# A nanobody against Campylobacter phage tail protein X

Our target was phage tail protein X from Campylobacter, or possibly one domain of it. The site was a largely helical surface where the target's acidic Asp13 lay beside the hydrophobic Met14, Phe17 and Leu23.

Target sequence: MKIYIAKDDESLDMICFKFYGSLDQSVYSEFLRENEHLLSKTKLKNGDEVNLPQIEIKTKTKAKYLWE

Starting nanobody: EVQLQASGGGLVQAGGSLRLSCAASRSISSAAVAGWYRQAPGKQRELVASIFLGGSRRYPDSVKGRFAISRDNAENTVYLQMNSLKPEDTAVYYCNTQFDIDDSFWGQGTQVTVSS

Folding the sequences together gives this model.
Amino acid sequence: MKIYIAKDDESLDMICFKFYGSLDQSVYSEFLRENEHLLSKTKLKNGDEVNLPQIEIKTKTKAKYLWE
Amino acid sequence: EVQLQASGGGLVQAGGSLRLSCAASRSISSAAVAGWYRQAPGKQRELVASIFLGGSRRYPDSVKGRFAISRDNAENTVYLQMNSLKPEDTAVYYCNTQFDIDDSFWGQGTQVTVSS
């Protein structure tokens, strides 16, 4: 499990997007599950340990906006 | 395809307030980040506010405490409340939504002019 040391005023949604490039429910839910110890914090403080699990991000077949 | 329409700009005296709106043509409730950017003539576009899906908001120091971003998912609209405006805030303001790192959309700009 990789660990990221948070800085002041960071938040889990920012960090999830920073490292995974997505806040899709499947990604964000798994990220939050591995960070339950931080869920009560609206803002993180310098030194908070954020778990960075390996999350399988399936490449969506991009049905580009060509399909209606 | 998401179309974004920015509005609410205009001419205002220093110290005044304006509220910008960015109306989306489709739901943006799942957008990971929505934001406002500005560009003055001869300068690069800069971020002035962002709001993440989880509700977190970010501002650069130049506007912190003066600008407030909000999102109304029922109206598919992102707002920027600008208070205590300064001539340095004069720029074209653009809104943006990002669904993931590769999938973002920009609105047309709205001019904000702050006279001294």

The nanobody met this site through its three binding loops, CDR1, CDR2 and CDR3. All substitutions were in the binder, and numbering runs sequentially along each chain, not by an antibody scheme. Every structure and effect described here came from computer prediction, with nothing measured.

## CDR2 and the surface around target Asp13

Round 1 made p.Ser56Gly in CDR2, where the serine hydrogen-bonded to target Ser11 and Asp13. The substitution was predicted to be beneficial and gave us the current lead. Only the backbone bond to Asp13 remained, so glycine's flexibility may have been worth more than the hydroxyl.

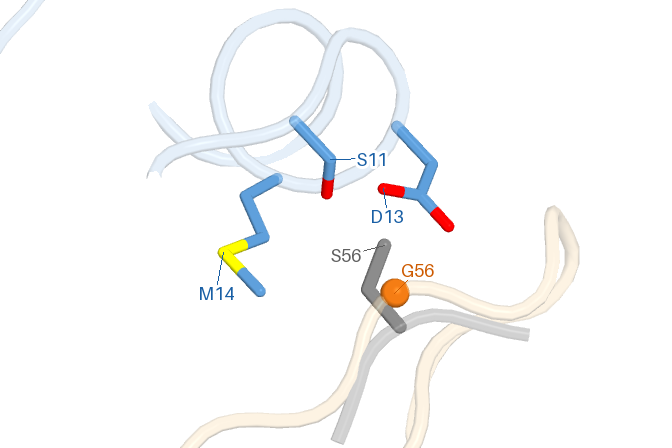
The p.Ser56Gly substitution beside target Ser11, Asp13 and Met14, with the old side chain gray, the new orange and the target blue. These views use one predicted model apiece and draw its polar contacts as dashes; the description keeps to bonds found in a majority of the models.

Round 2 paired p.Phe52Met with p.Asp102Leu. Phe52 in CDR2 rested against target Asp13, Met14 and Phe17, while Asp102 in CDR3 grazed target Thr61. The variant was predicted to bind far worse and could not be placed reliably. Losing the flat ring was a plausible, unproven cause.

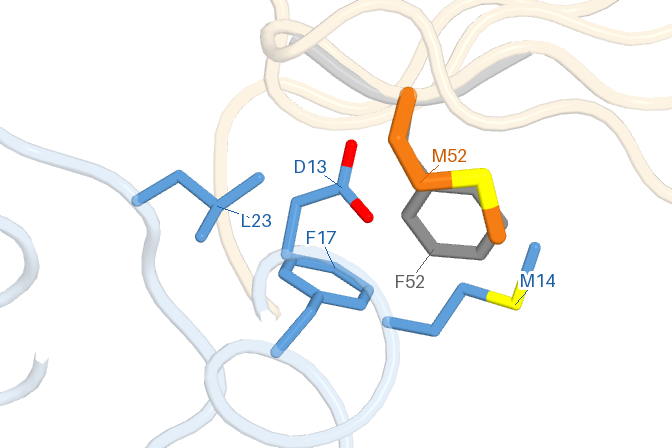
Overlay of p.Phe52Met on the earlier pose, near target Asp13, Met14, Phe17 and Leu23.

Round 3 brought p.Phe52Tyr, at that same ring, and p.Gly54Tyr, where the backbone bonded to target Asp13. Computed to be strongly favorable, the pair entered the current lead. Tyr52 preserved the ring's contacts. Tyr54 kept the backbone bond, lay against target Asp13, Leu23 and Tyr28, and hydrogen-bonded to the Leu23 backbone. That added coverage probably helped, though the substitutions came together.

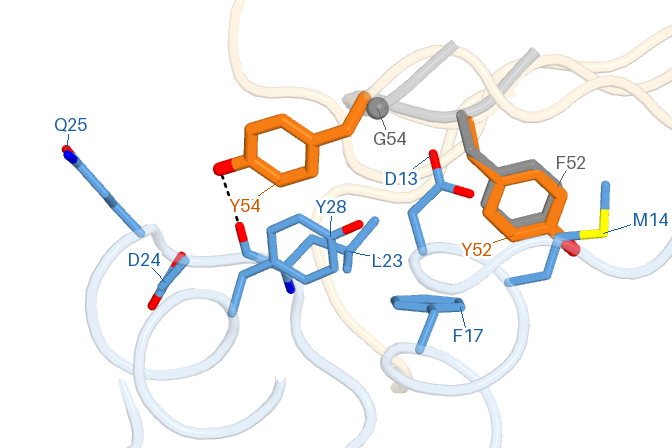
The p.Phe52Tyr and p.Gly54Tyr pair among target Asp13, Met14, Phe17, Leu23 and Tyr28.

## Where CDR2 and CDR3 met the target

Round 4 combined p.Arg57Gly and p.Asp103Glu. Arg57 in CDR2 brushed target Asp9 and Met14, and Asp103 in CDR3 brushed target Thr61. The predicted effect was severely deleterious, with no dependable binding pose. Such faint contacts did not explain it.

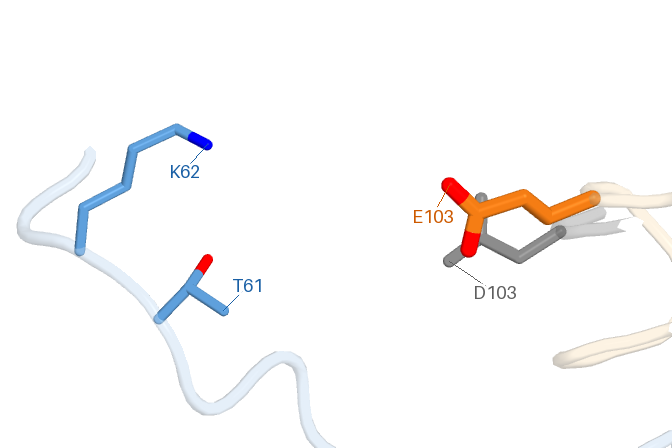
The p.Asp103Glu substitution near target Thr61 and Lys62.

In round 5, p.Tyr52Asn replaced the ring on target Asp13, Met14 and Phe17, and p.Asp100Pro replaced a CDR3 residue skimming target Phe17 and Gly21. Predicted binding fell sharply, and the pose became uncertain. Asparagine may have covered too little surface, or proline may have strained the loop.

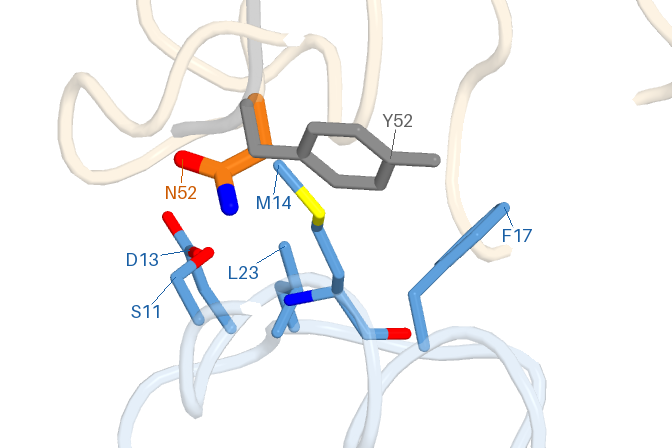
Overlay of p.Tyr52Asn on the earlier pose, facing target Asp13, Met14 and Phe17.

Round 6 introduced p.Gln98Phe and p.Asp102Glu in CDR3. Gln98 leaned on target Phe17, while Asp102 had no consistent partner. This was computed to be highly unfavorable. The binder shifted, Phe98 hardly reached Phe17, Glu102 found no steady contact, and binder Arg58 lost a salt bridge to target Glu10. Perhaps the bulkier ring did not fit.

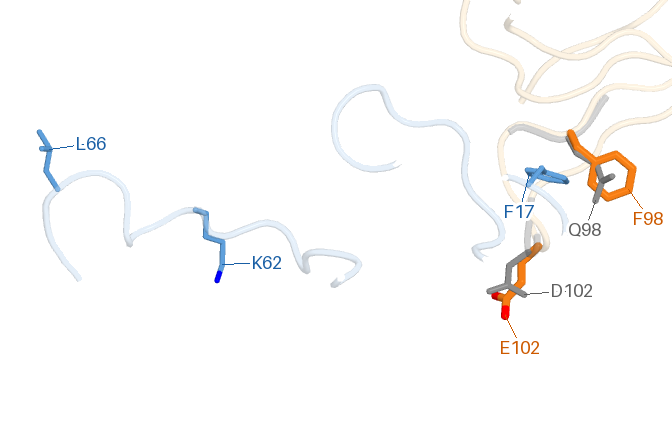
The p.Gln98Phe and p.Asp102Glu pair with target Phe17, Lys62 and Leu66.

Round 7 tried p.Tyr54Met, at the ring spanning target Asp13, Leu23 and Tyr28, with p.Asp100Ala, at the light contact with target Phe17 and Gly21. The design was predicted to bind much worse. Ala100 behaved like the aspartate. Met54 retained Asp13 and Tyr28 but lost both the packing and the hydrogen bond with Leu23, the likelier cause.

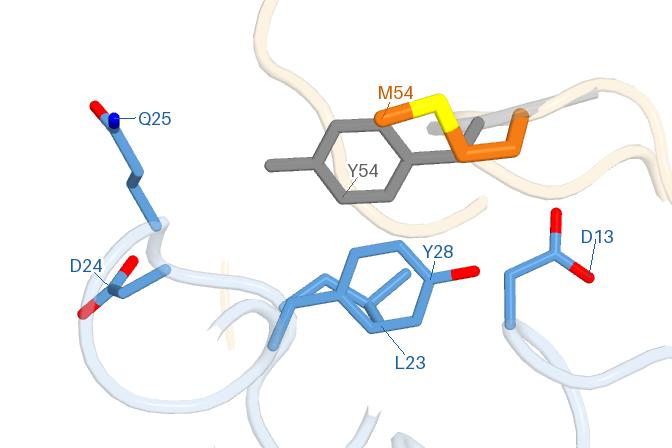
The p.Tyr54Met substitution beside target Asp13, Leu23 and Tyr28.

Round 8 made p.Ile101Arg and p.Asp103Leu in CDR3. Ile101 lay on target Gly21, their backbones hydrogen-bonded, and Asp103 just reached target Thr61. Predicted to be beneficial, both joined the current lead. Arg101 kept the Gly21 contacts and bonded to the backbone of target Lys18, while Leu103 settled against target Tyr65. Binder Phe99 also reached Tyr65, and binder Asp102 formed a salt bridge with target Lys62. Either the new hydrogen bond or the hydrophobic cover on Tyr65 could have contributed.

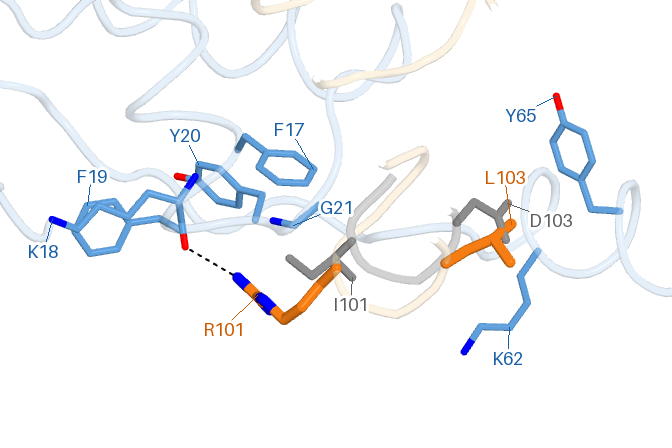
The p.Ile101Arg and p.Asp103Leu pair with target Lys18, Gly21, Lys62 and Tyr65.

## The hydrophobic patch and its charged borders

Round 9 joined p.Ala32Trp to p.Arg58Leu. Ala32 in CDR1 sat against target Phe17 and Leu23, and Arg58 in CDR2 paired with target Glu10 and lay along Met14. The computed result was very unfavorable, leaving no trustworthy pose. Tryptophan may have crowded the patch, and leucine could not supply the charge.

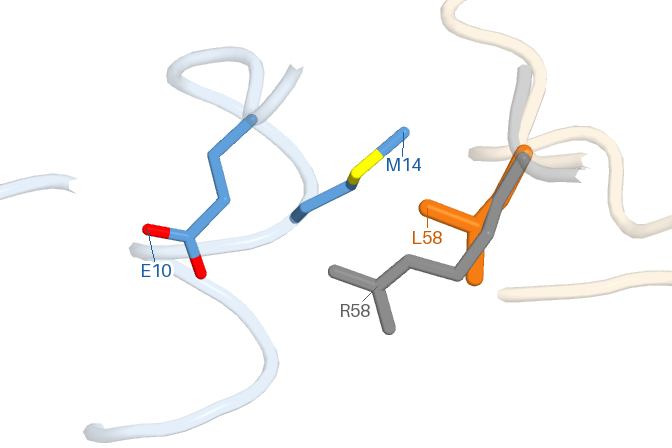
Overlay of p.Arg58Leu on the earlier pose, near target Glu10 and Met14.

In round 10 came p.Tyr52Asp and p.Asp102Glu. Tyr52 by now covered target Asp13, Met14, Phe17 and Leu23, and Asp102 held its bridge to target Lys62. The pair was predicted to be strongly deleterious, and the binder's placement was unresolved. A carboxylate between hydrophobic residues and the like-charged Asp13 seemed the greater liability.

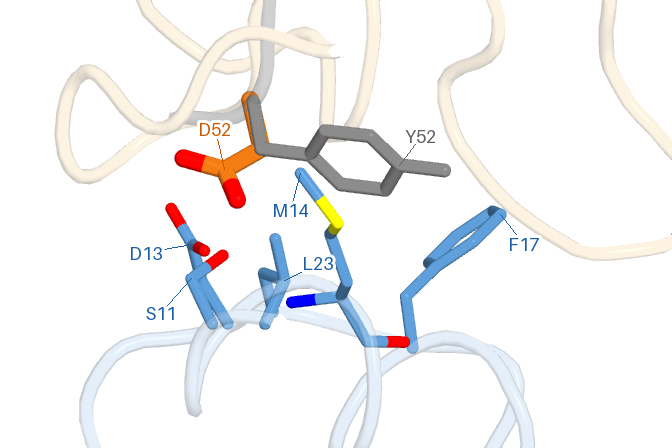
Overlay of p.Tyr52Asp on the earlier pose, among target Asp13, Met14, Phe17 and Leu23.

Round 11 made p.Tyr54Gly alone, removing the side chain that touched target Asp13, Leu23 and Tyr28. This reversion was predicted to bind far worse. The pose moved, leaving Gly54 only glancing off target Ser29. Binder Phe99 left target Tyr65, and the salt bridges from binder Lys64 and Asp102 to target Asp9 and Lys62 broke. With position 54 isolated, we could infer that its tyrosine anchored the whole arrangement.

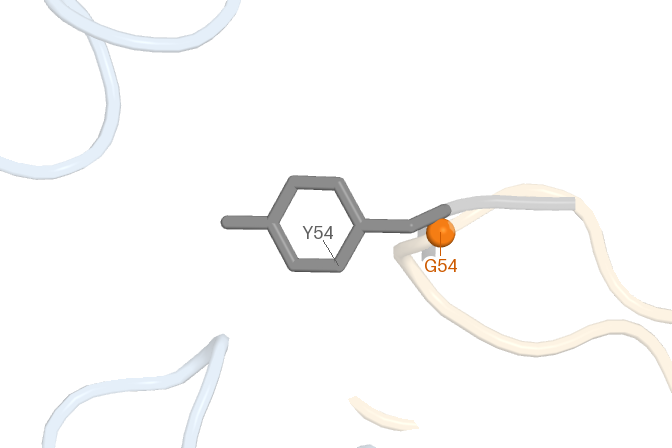
The p.Tyr54Gly substitution, with the old binder laid onto the new pose and no target residue close enough to draw.

Round 12 tested p.Arg26Lys, at a CDR1 salt bridge to target Glu68, and p.Phe99Met, at a CDR3 contact with target Tyr65. The predicted effect was neutral, so the current lead stood. Lys26 touched Glu68 and bonded to its backbone, and Met99 still met Tyr65, suggesting that similar side chains sufficed. Binder Arg58 lost its bridge to target Glu10 without evident cost.

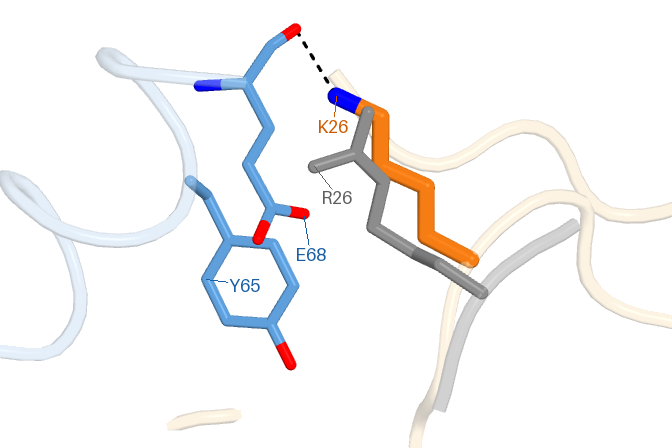
The p.Arg26Lys substitution near target Tyr65 and Glu68.

Round 13 put p.Tyr52Leu on the target's Met14 and Phe17 patch and p.Gly56Arg where the backbone bonded to target Asp13. Predicted binding was much poorer, with no credible pose. Leucine's branched shape may have fitted badly, or arginine may have cramped the loop.

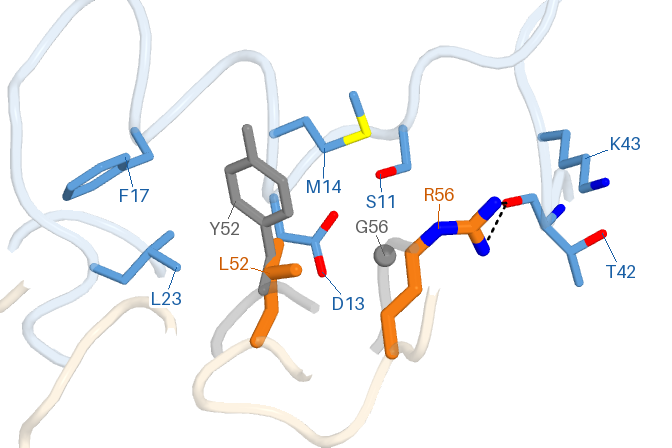
The p.Tyr52Leu and p.Gly56Arg pair with target Ser11, Asp13, Met14 and Phe17.

Round 14 used p.Asp102Asn alone, removing the charge that paired with target Lys62. It was predicted to be neutral and was not carried forward. Asn102 made no lasting contact, so that salt bridge appeared dispensable.

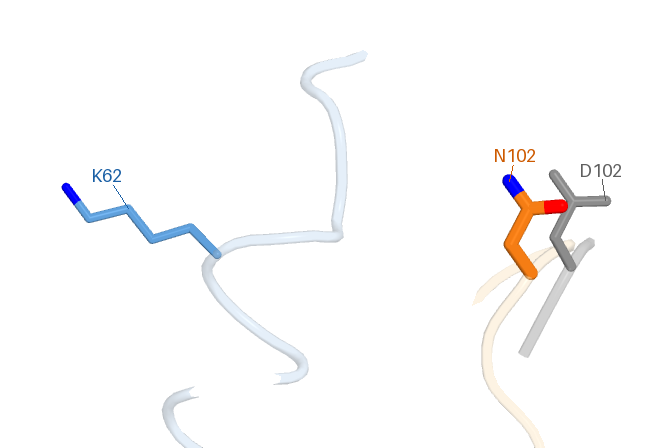
The p.Asp102Asn substitution near target Lys62.

## The loops around target Phe17 and Leu23

Round 15 combined p.Tyr54Phe and p.Gly56Asn. Both old residues bonded to target Asp13 through their backbones, and Tyr54 also engaged target Leu23 and Tyr28. The outcome was computed to be very unfavorable. Phe54 kept only Tyr28. Asn56 hydrogen-bonded to target Ser11 and Asp13, and binder Arg58 traded its Glu10 bridge for the target's Asp9 backbone. Binder Gly55 lost its bond to Asp13. The missing hydroxyl, the added side chain or both may have unseated CDR2.

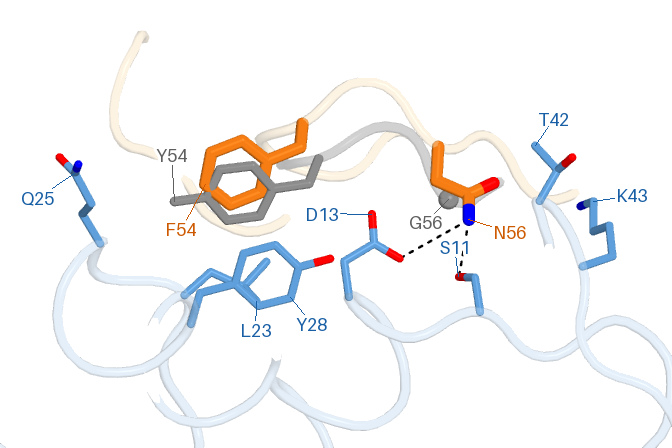
The p.Tyr54Phe and p.Gly56Asn pair with target Ser11, Asp13, Leu23 and Tyr28.

Round 16 made p.Tyr52Val and p.Tyr54Phe, changing the rings that together stretched from target Met14 and Phe17 to Leu23 and Tyr28. The variant was predicted to bind far worse and lacked a reliable pose. Valine's short reach and the lost hydroxyl at 54 were both plausible causes.

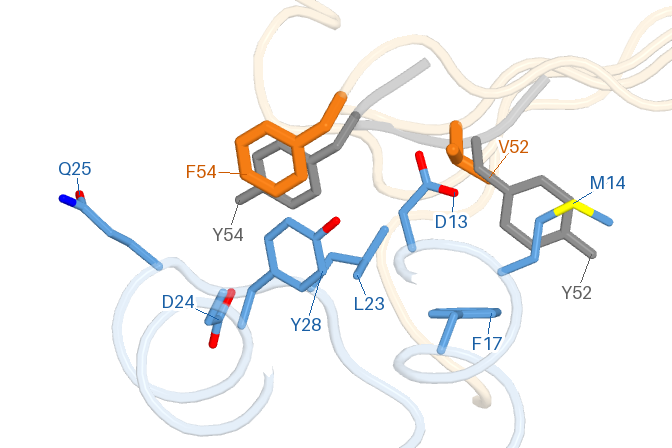
The p.Tyr52Val and p.Tyr54Phe pair among target Asp13, Met14, Phe17, Leu23 and Tyr28.

Round 17 paired p.Tyr52His, again over target Met14 and Phe17, with p.Gly56Val, at the backbone bond to target Asp13. The prediction was strongly deleterious, and the pose was indeterminate. Histidine's ring may have been too small and polar, or valine too restrictive for the backbone.

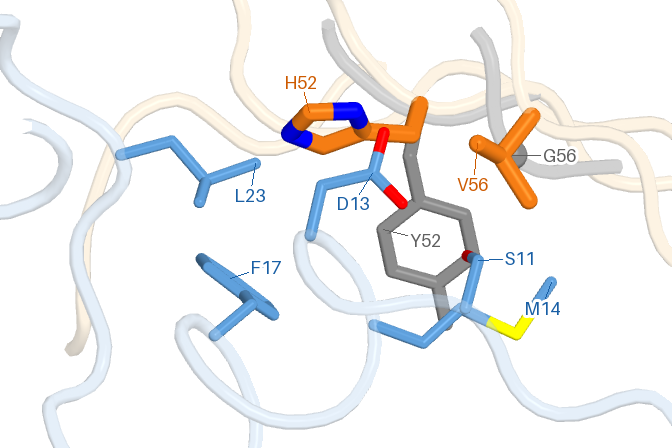
Overlay of p.Tyr52His and p.Gly56Val on the earlier pose, near target Ser11, Asp13, Met14 and Phe17.

Round 18 altered CDR1 with p.Arg26Ala, at the bridge to target Glu68, and p.Ala32Leu, against target Phe17 and Leu23. Computed to be highly unfavorable, it yielded no convincing placement. As with tryptophan, position 32 may have lacked room, though the lost charge could also have mattered.

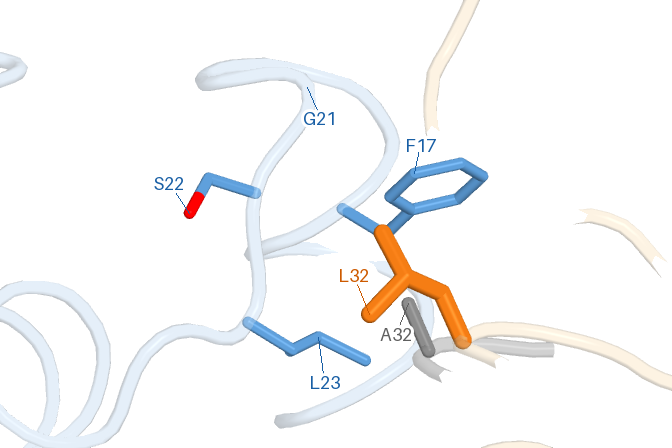
The p.Ala32Leu substitution beside target Phe17, Gly21 and Leu23.

Round 19 made p.Leu53Asn in CDR2 and p.Phe99Asp in CDR3, where the old side chains rested on target Leu23 and Tyr65, respectively. The design was predicted to bind much worse, with its position left uncertain. Polar groups probably suited these hydrophobic contacts poorly, but their effects could not be separated.

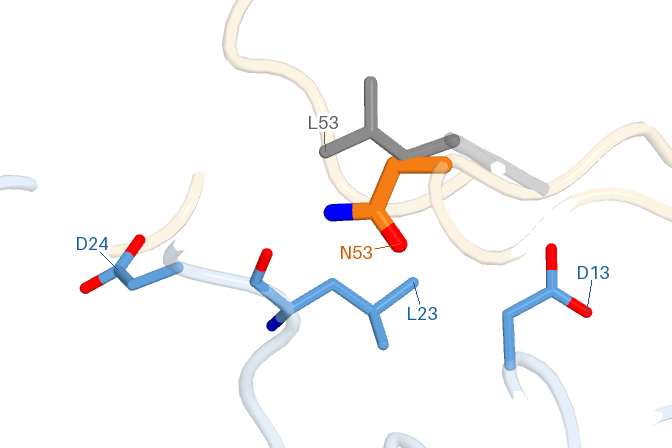
Overlay of p.Leu53Asn on the earlier pose, near target Asp13, Leu23 and Asp24.

## What the target asked of a binder

The best design came from round 8 and carried p.Phe52Tyr, p.Gly54Tyr, p.Ser56Gly, p.Ile101Arg and p.Asp103Leu. It was predicted to bind far better than the start, with a confidently modelled interface.

Final nanobody: EVQLQASGGGLVQAGGSLRLSCAASRSISSAAVAGWYRQAPGKQRELVASIYLYGGRRYPDSVKGRFAISRDNAENTVYLQMNSLKPEDTAVYYCNTQFDRDLSFWGQGTQVTVSS

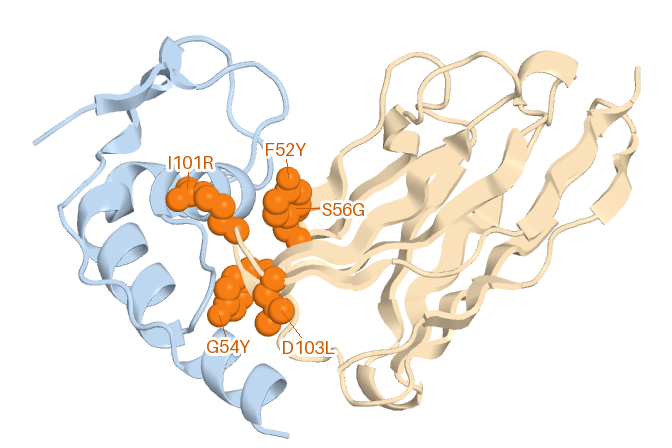
The whole final complex, with the target pale blue, the binder pale orange and side chains that differ from the start as orange spheres.

The predictions favored an interface built on CDR2. The clearest preference was binder Tyr54, lying on target Asp13, Leu23 and Tyr28 and bonding to the Leu23 backbone. They also favored tyrosine or phenylalanine at binder position 52 over target Met14 and Phe17, and glycine at 56, in a stretch whose backbone held target Asp13.

Around this core, the favored binder kept a small Ala32 and Gln98 against target Phe17, and Leu53 against target Leu23. Its Arg101 reached the target backbone at Lys18 and Gly21, and hydrophobic residues at 99 and 103 covered target Tyr65. The salt bridges to target Glu10 and Lys62 seemed less important.

The predictions argued against removing Tyr54. More tentatively, since these came in pairs, they disfavored smaller or nonaromatic residues at 52, bulk at 32, 56 or 98, and polar replacements at 53 and 99.